Reading a nanobody interface on an acyl carrier protein

A tryptophan sits on a helix of our target, surrounded by aspartates and glutamates: a large aromatic ring in a strongly acidic neighbourhood. The target is an acyl carrier protein from Bacteroidales, and the binder is a nanobody. All the structures and outcomes that follow are model predictions, and none has been tested by experiment.

The target sequence is: MEFDEIKAIAFMRANSGIDTTAYDDDQLLNIIDIIWDFYEENGLLDIDADEEMDDEEDILDDLVAYATRMLKKDKQAKVDSLHIKPLIEAEIAYEQTLEPS

The starting nanobody is: QVQLQESGGGSVQAGGSLRLSCVASGSSGYIHRMDWYRQAPGKQRELVAGITRSRITKYGDFVKGRFTISRDNAKNTVYLQMDSLKPEDTAVYYCAAAQLGYRRSANEYWGHGTQVTVSS

The two are predicted to dock like this:
Amino acid sequence: MEFDEIKAIAFMRANSGIDTTAYDDDQLLNIIDIIWDFYEENGLLDIDADEEMDDEEDILDDLVAYATRMLKKDKQAKVDSLHIKPLIEAEIAYEQTLEPS
Amino acid sequence: QVQLQESGGGSVQAGGSLRLSCVASGSSGYIHRMDWYRQAPGKQRELVAGITRSRITKYGDFVKGRFTISRDNAKNTVYLQMDSLKPEDTAVYYCAAAQLGYRRSANEYWGHGTQVTVSS
């Protein structure tokens, strides 16, 4: 199944374990954009891949650090630094729901 | 499936300008990166420019500031403004898009290409 940003945002709101009512959809979409930019810049985006990867947890700390830096540079982002990791984890969990049948 | 349709190709004289467009349709999914590639007869296909949804850009070395890529996310459309065109830029220009999927994966889709011809 393809990644759908509207469904991803809804999933993040439902599954991050934080109160996301302070964030509009554009703020959550910005986090999604940052995650996938990180994957590409670090050689982690796999074109036409067919299987899961074993190293998911190894990248999480680096991704959270990257997102924290990017969100601090963007003065309009307005995302609480304590919320970054739970939101990223929820997005990653959404990615896992897309497993091919 | 993502379907890509290029437009804006044609013939111009050296020093002229063209603007290419590529519209992605068919799927409602997230398109992370859109790129322009080109292929001249007898040469390998080469990257011209690419842009992510967050507007991170890259350019092939031969561009040297002459081309500008931009993107309208609401329309799933990428543009390539080509200025100061040279006969060496004559090629078929292809649009490509990476649509996101399962766990750090994407599928890549290609357009049919549009001819650009620059005469001296």
């Amino acid at each position: 199944m393809e990644f759908d940003e509207i469904k991803a945002i809804a999933f993040m709101r439902a599954n991050s374990g934080i109160d996301t009512t302070a964030y509009d959809d554009d703020q959550l979409l910005n986090i999604i954009d940052i995650i996938w930019d990180f994957y590409e810049e670090n050689g982690l985006l796999d074109i036409d891949a067919d299987e899961e990867m074993d190293d998911e947890e190894d990248i999480l700390d680096d991704l959270v650090a990257y997102a924290t830096r990017m969100l601090k540079k963007d003065k309009q982002a307005k995302v609480d630094s304590l919320h970054i990791k739970p939101l990223i984890e929820a997005e990653i969990a959404y990615e896992q729901t897309l497993e091919p049948s | 499936q993502v379907q890509l349709q290029e437009s804006g190709g044609g013939s111009v004289q050296a020093g002229g300008s063209l603007r290419l467009s590529c519209v992605a349709s068919g799927s409602s999914g997230y398109i992370h990166r859109m790129d322009w590639y080109r292929q001249a007869p007898g040469k390998q296909r080469e990257l011209v420019a690419g842009i992510t949804r967050s507007r991170i850009t890259k350019y092939g070395d031969f561009v040297k500031g002459r081309f500008t890529i931009s993107r309208d996310n609401a329309k799933n459309t990428v543009y390539l403004q080509m200025d100061s065109l040279k006969p060496e830029d004559t090629a078929v220009y292809y649009c490509a898009a990476a649509q996101l999927g399962y766990r750090r994966s994407a599928n890549e889709y290609w357009g049919h290409g549009t001819q650009v011809t620059v005469s001296s």

Positions run sequentially along each chain, without antibody numbering. Our tryptophan is target W36, on the same helical face as D33, D37 and E40. Each mutant is built from, and compared with, the best design so far, which we call the parent sequence.

We begin in CDR2, where binder R53 rests against target L29 and forms a salt bridge with D33. Does R to H at position 53 reduce the predicted affinity? No, it leaves it about as it is, and the parent sequence stays. Histidine gives up the salt bridge but has a backbone hydrogen bond to target D33. Binder H32 also engages that aspartate, which may compensate.

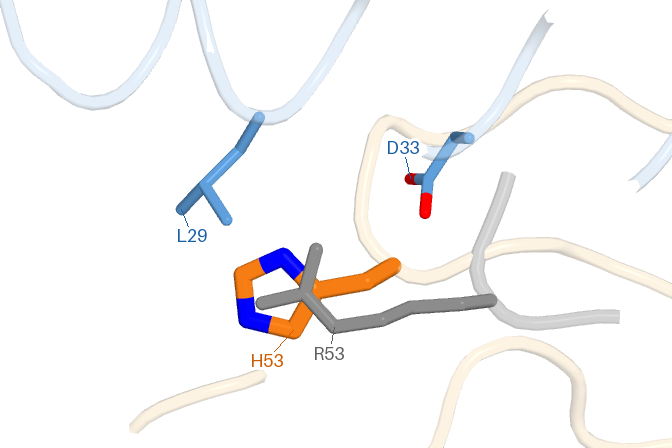
R to H at position 53 beside target L29 and D33, with the old side chain gray, the new one orange and target residues blue. Dashes in these pictures mark polar contacts in a single prediction; the text goes by what most predictions agree on, which may be fewer bonds.

In CDR1, binder R33 lies against target E40 and pairs with its charge. Is R to Y at position 33 predicted to be favourable or unfavourable for binding? Strongly unfavourable. The model cannot place this mutant reliably, so we have no new contacts to read. A neutral ring is presumably a poor substitute for a positive charge facing glutamate.

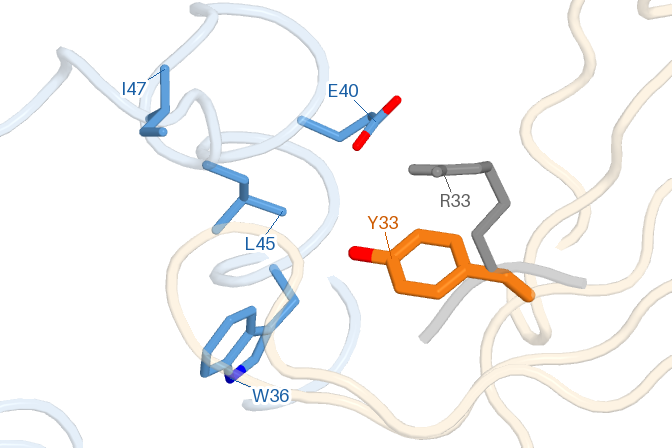
R to Y at position 33, with target W36, E40, L45 and I47.

In CDR3, binder R104 lies along target Y39, L44 and M53, with backbone hydrogen bonds to D46 and E95. Does the mutant with R to H at position 104 retain less predicted affinity than the parent sequence? Yes, it retains less. Histidine hydrogen-bonds to target Y39 and keeps the D46 link, but loses L44, M53 and E95. It probably lacks the reach.

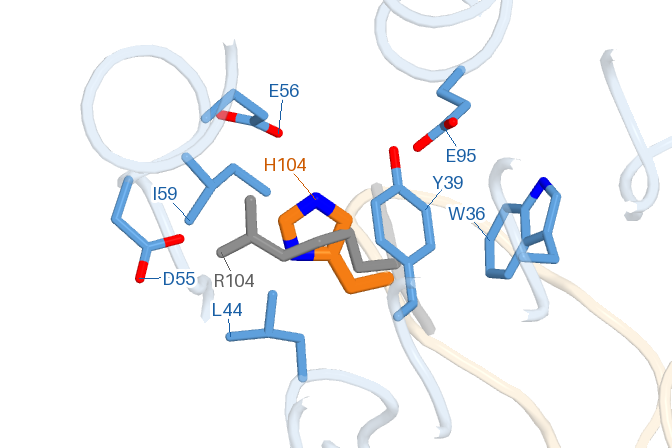
R to H at position 104, with target residues including Y39, L44 and E95.

Binder Q99 only grazes target E2. Does Q to E at position 99 reduce the computed affinity? No, it raises it, and this mutant becomes the parent sequence. The new glutamate sits near the like charge of target E2, and although binder T52 gains a hydrogen bond to target D37, backbone bonds are lost elsewhere. The contacts do not explain this gain.

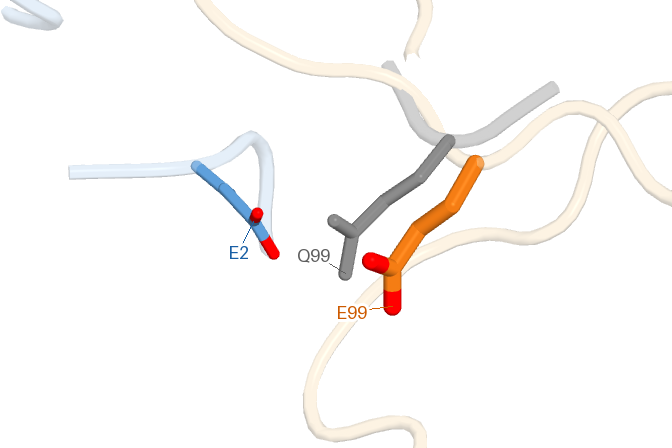
Q to E at position 99, beside target E2.

Binder R53 still touches target L29 and pairs with D33, while binder G101 makes a backbone hydrogen bond to target F3. Are R to H at position 53 and G to I at position 101 together favourable or unfavourable? Favourable, the model predicts, and both are carried forward. Isoleucine keeps the backbone bond and adds contact with target E2. Histidine again has its backbone bond to target D33, and binder R33 gains a salt bridge to target D37. Since the histidine alone was neutral earlier, the isoleucine plausibly helps, but it is never tried alone.

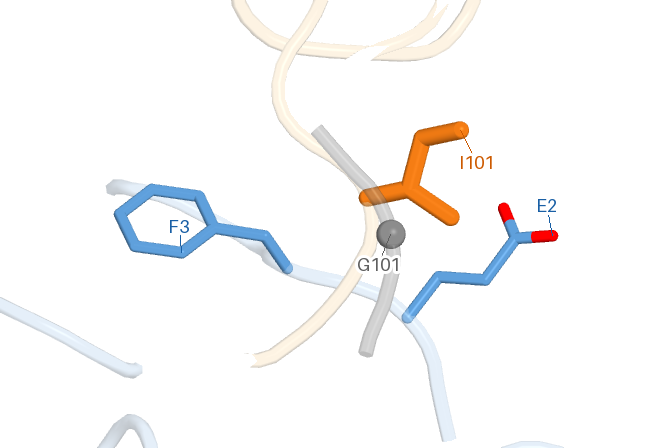
G to I at position 101, with target E2 and F3.

Binder R33 now bridges target D37 and E40, and the contacts of binder R104 include target Y39 and a salt bridge to E56. With R to S at position 33 and R to D at position 104, is less affinity expected? Yes, far less, and no dependable arrangement emerges. Removing one positive charge and reversing another probably suits this acidic surface badly, though we cannot divide the blame.

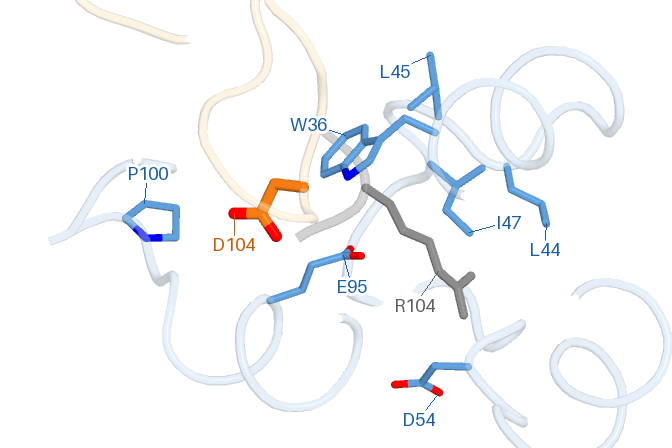
R to D at position 104, laid onto the earlier design's pose, with target residues including W36, L44, D54 and E95.

Binder L100 nestles against target F3 and W36. Does L to A at position 100 reduce the modelled affinity? Yes, sharply. Alanine still touches both rings and makes a backbone bond to F3, but the nanobody shifts and binder R33 loses its salt bridge to target D37. Leucine's bulk may help seat the whole interface.

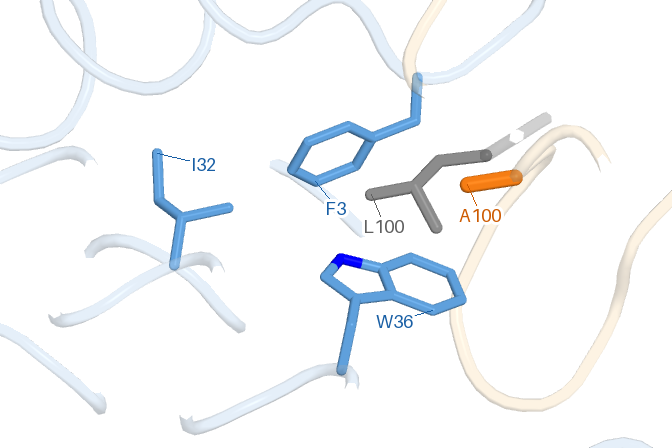
L to A at position 100, with target F3, I32 and W36.

Binder S54 sits against target N30 and hydrogen-bonds to D33. Is S to R at position 54 favourable or unfavourable in the prediction? Very unfavourable. Arginine gains a salt bridge to target D37 and a hydrogen bond to N30, yet the hydrogen bonds from binder positions 53 and 54 to target D33 disappear. A small side chain seems to let CDR2 lie close to the helix, which an extra charge pair cannot replace.

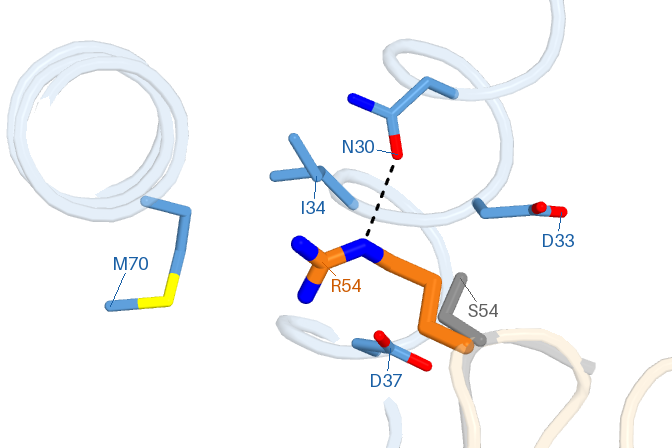
S to R at position 54, with the old binder laid onto the new pose and target N30, D33, I34, D37 and M70 drawn.

Take the same serine, beside target N30 and D33, along with binder A106, which just brushes target D46. Does the mutant with S to Q at position 54 and A to H at position 106 retain less predicted affinity? Yes, much less, and its placement is uncertain. Crowding at position 54 would agree with the arginine result, but either mutation could be responsible.

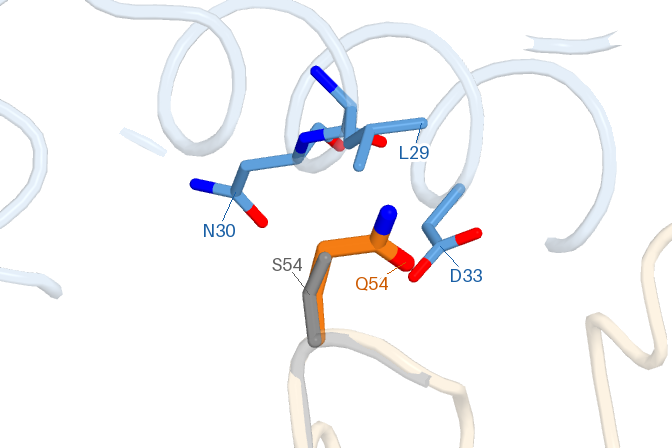
S to Q at position 54, laid onto the earlier design's pose, with target L29, N30 and D33.

Binder R103 forms a salt bridge with target E56 and lies against E95 and Q96. Does R to N at position 103 reduce the expected affinity? Yes, greatly. Asparagine makes only glancing contact with target E95 and E99, and binder I101 and Y102 lose touch with target E2. The shorter, neutral side chain appears to leave this part of CDR3 poorly supported.

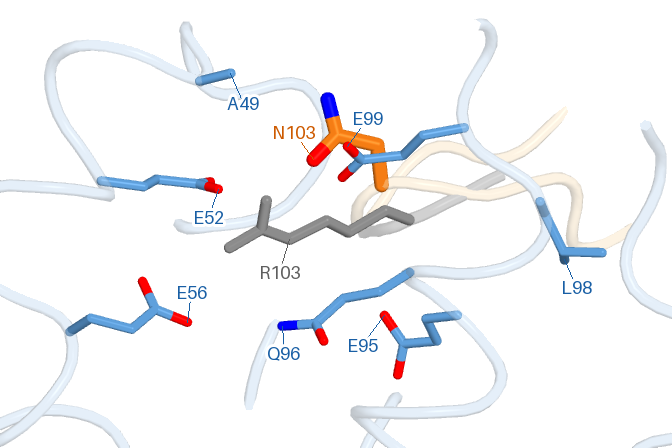
R to N at position 103, with target residues including E56, E95, Q96 and E99.

Binder T52 leans on target D33, and binder A106 hardly reaches target D46. Are T to V at position 52 and A to G at position 106 predicted to be favourable or unfavourable? Highly unfavourable, with no trustworthy complex to inspect. Valine removes a hydroxyl near acidic residues and glycine may loosen the loop, but the pair cannot tell us which matters.

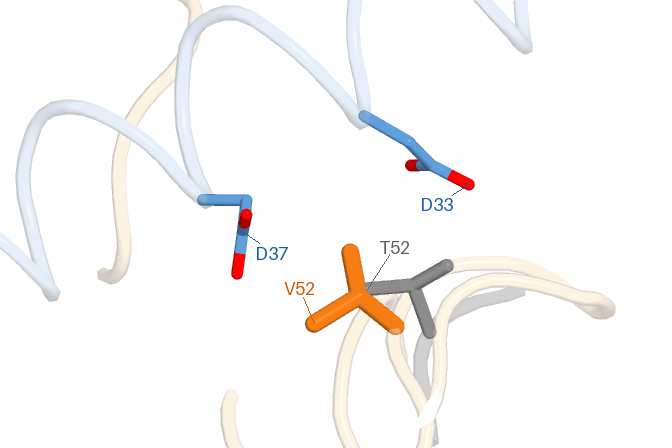
T to V at position 52, laid onto the earlier design's pose, with target D33 and D37.

Binder Y30 covers target F3, E5 and L29 and hydrogen-bonds to D33. Binder Y102 touches both ends of the target chain, at M1 and E2 and at L98, E99 and P100. With Y to Q at position 30 and Y to L at position 102, does less computed affinity remain? Yes, far less, and the model settles on no reliable position. Losing both broad rings probably removes too much contact surface.

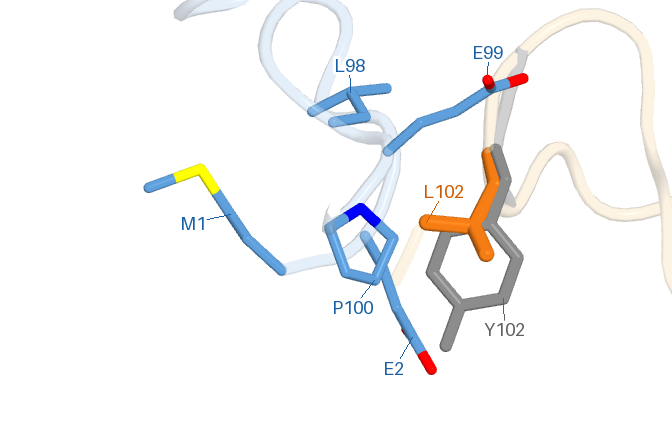
Y to L at position 102, with target M1, E2, L98, E99 and P100.

Now consider binder Y30 alone, with those same contacts. Does Y to M at position 30 reduce the predicted affinity? Yes, it reduces it. Methionine lies against target F3, E5 and I32 and makes a backbone bond to F3, but has no hydroxyl for D33. Binder H32 loses that aspartate too. This position seems to need polar bonding as well as nonpolar bulk.

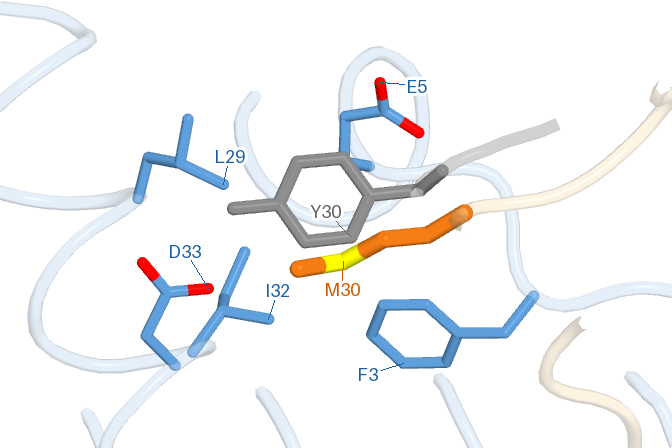
Y to M at position 30, with target F3, E5, L29, I32 and D33.

Return to binder R33 and its salt bridges to target D37 and E40. Is R to S at position 33, on its own, favourable or unfavourable? The prediction is heavily unfavourable. Serine scarcely reaches E40, and binder Y30 loses contact with target F3. Together with the tyrosine result, this argues for a long, positive side chain here.

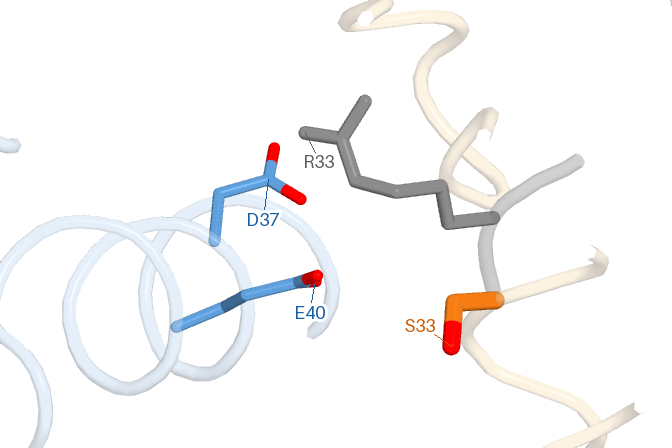
R to S at position 33, with target D37 and E40.

Binder L100 contacts target F3 and W36, while binder A106 only skims target D46. Does the mutant with L to V at position 100 and A to K at position 106 retain less modelled affinity? Yes, a great deal less. Valine still meets both rings. Lysine touches target L45 and pairs with E40, but binder R33 loses its own bridge to that glutamate. Competition for E40 or the smaller side chain at position 100 could be the cause.

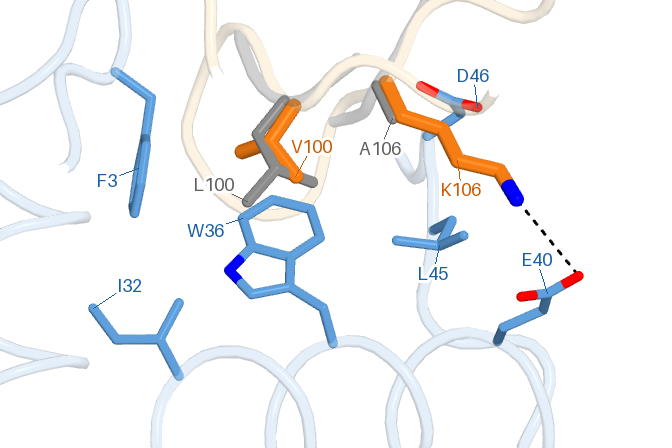
L to V at position 100 and A to K at position 106, with target F3, I32, W36, E40, L45 and D46.

Stay with binder A106 and its faint contact with target D46. Does A to L at position 106 reduce the predicted affinity? No, it raises it, and this becomes the parent sequence. Leucine reaches target W36, E40 and L45, probably filling nonpolar space that alanine leaves empty. Binder R33 keeps its bridge to target E40, though it loses the one to D37.

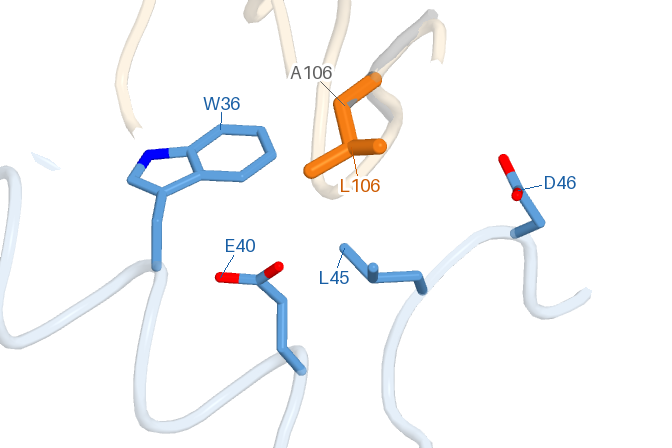
A to L at position 106, with target W36, E40, L45 and D46.

Binder T52 touches target D33, and binder R103 now pairs with target E52 and E56 while lying against E95 and Q96. Are T to R at position 52 and R to Y at position 103 favourable or unfavourable? Neither; they look neutral in the model, and the parent sequence stays. Tyrosine keeps contact with target E95 and Q96 without the salt bridges, while the new arginine pairs with target D37. A gain may offset a loss, or bulk may be much of what position 103 needs.

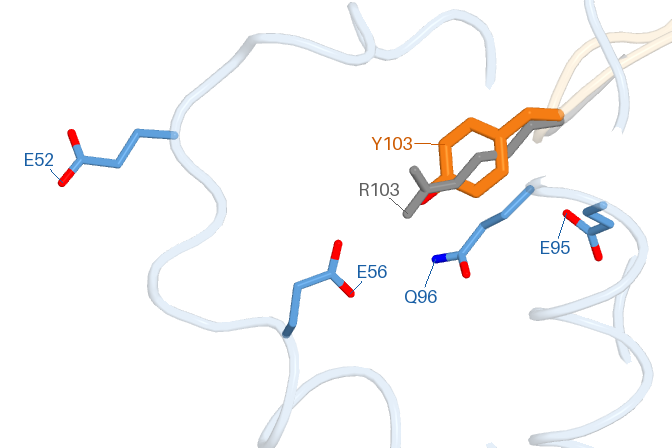
R to Y at position 103, with target E52, E56, E95 and Q96.

Start again from binder R103, with its salt bridges and its contact with target E95 and Q96. Does the mutant with R to G at position 103 retain less expected affinity? Yes, it retains less. Glycine merely brushes target D46 and E99, and binder I101 loses its backbone bond to target F3. Binder R104 picks up a salt bridge to target E95, perhaps softening the loss. As with asparagine, a small residue seems to leave the loop undersupported.

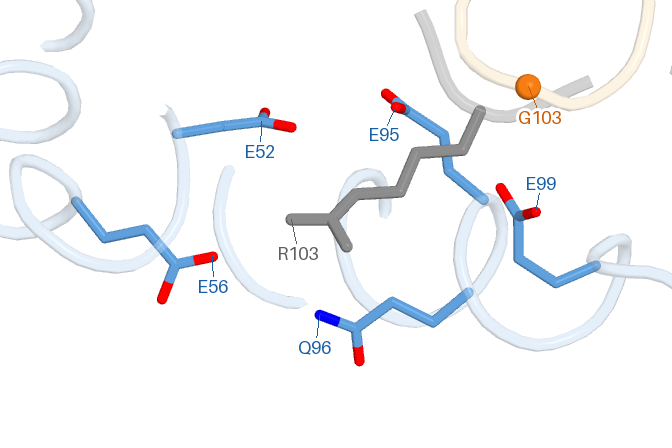
R to G at position 103, with target E52, E56, E95, Q96 and E99.

Binder L100 still lies against target F3 and W36, now with L106 also touching that tryptophan. In this setting, does L to A at position 100 reduce the predicted affinity? Yes, though less severely than before. Alanine touches both rings, but binder H32 and T52 lose their contacts with target D33. The second leucine may cushion the loss without replacing the first.

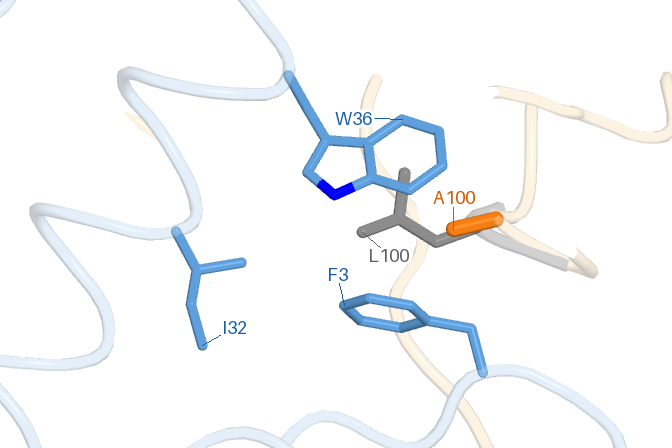
L to A at position 100, with target F3, I32 and W36.

The best design overall carries R to H at position 53, Q to E at position 99, G to I at position 101 and A to L at position 106. It is predicted to bind far better than the starting nanobody, and its interface is modelled with confidence.

Its sequence is: QVQLQESGGGSVQAGGSLRLSCVASGSSGYIHRMDWYRQAPGKQRELVAGITHSRITKYGDFVKGRFTISRDNAKNTVYLQMDSLKPEDTAVYYCAAAELIYRRSLNEYWGHGTQVTVSS

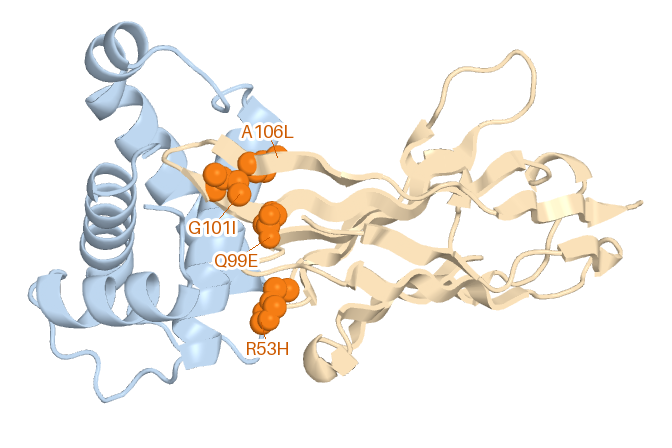
The whole final complex, with the target pale blue, the binder pale orange and the side chains that differ from the start as orange spheres.

So what does this target want from a binder? The predictions favor substantial nonpolar side chains around target W36: leucine at binder position 100, which also meets target F3, and leucine at 106, which reaches target L45. They favor arginine at binder position 33, facing target E40, and at 104, stretching along target Y39 and L44 toward E56. Binder position 103 appears to need a large side chain against target E95 and Q96, with arginine the best supported choice.

Around target D33, the predictions favor hydrogen-bonding partners: tyrosine at binder position 30 and a small serine at 54, while position 53 accepts histidine or arginine. Binder I101 and Y102 cover the target's chain ends, though neither is tested alone. The models disfavor shrinking binder position 100 or 103, replacing the arginine at 33 or 104, and enlarging 54. Even on so acidic a target, they do not reward every added positive charge; the side chain also has to fit.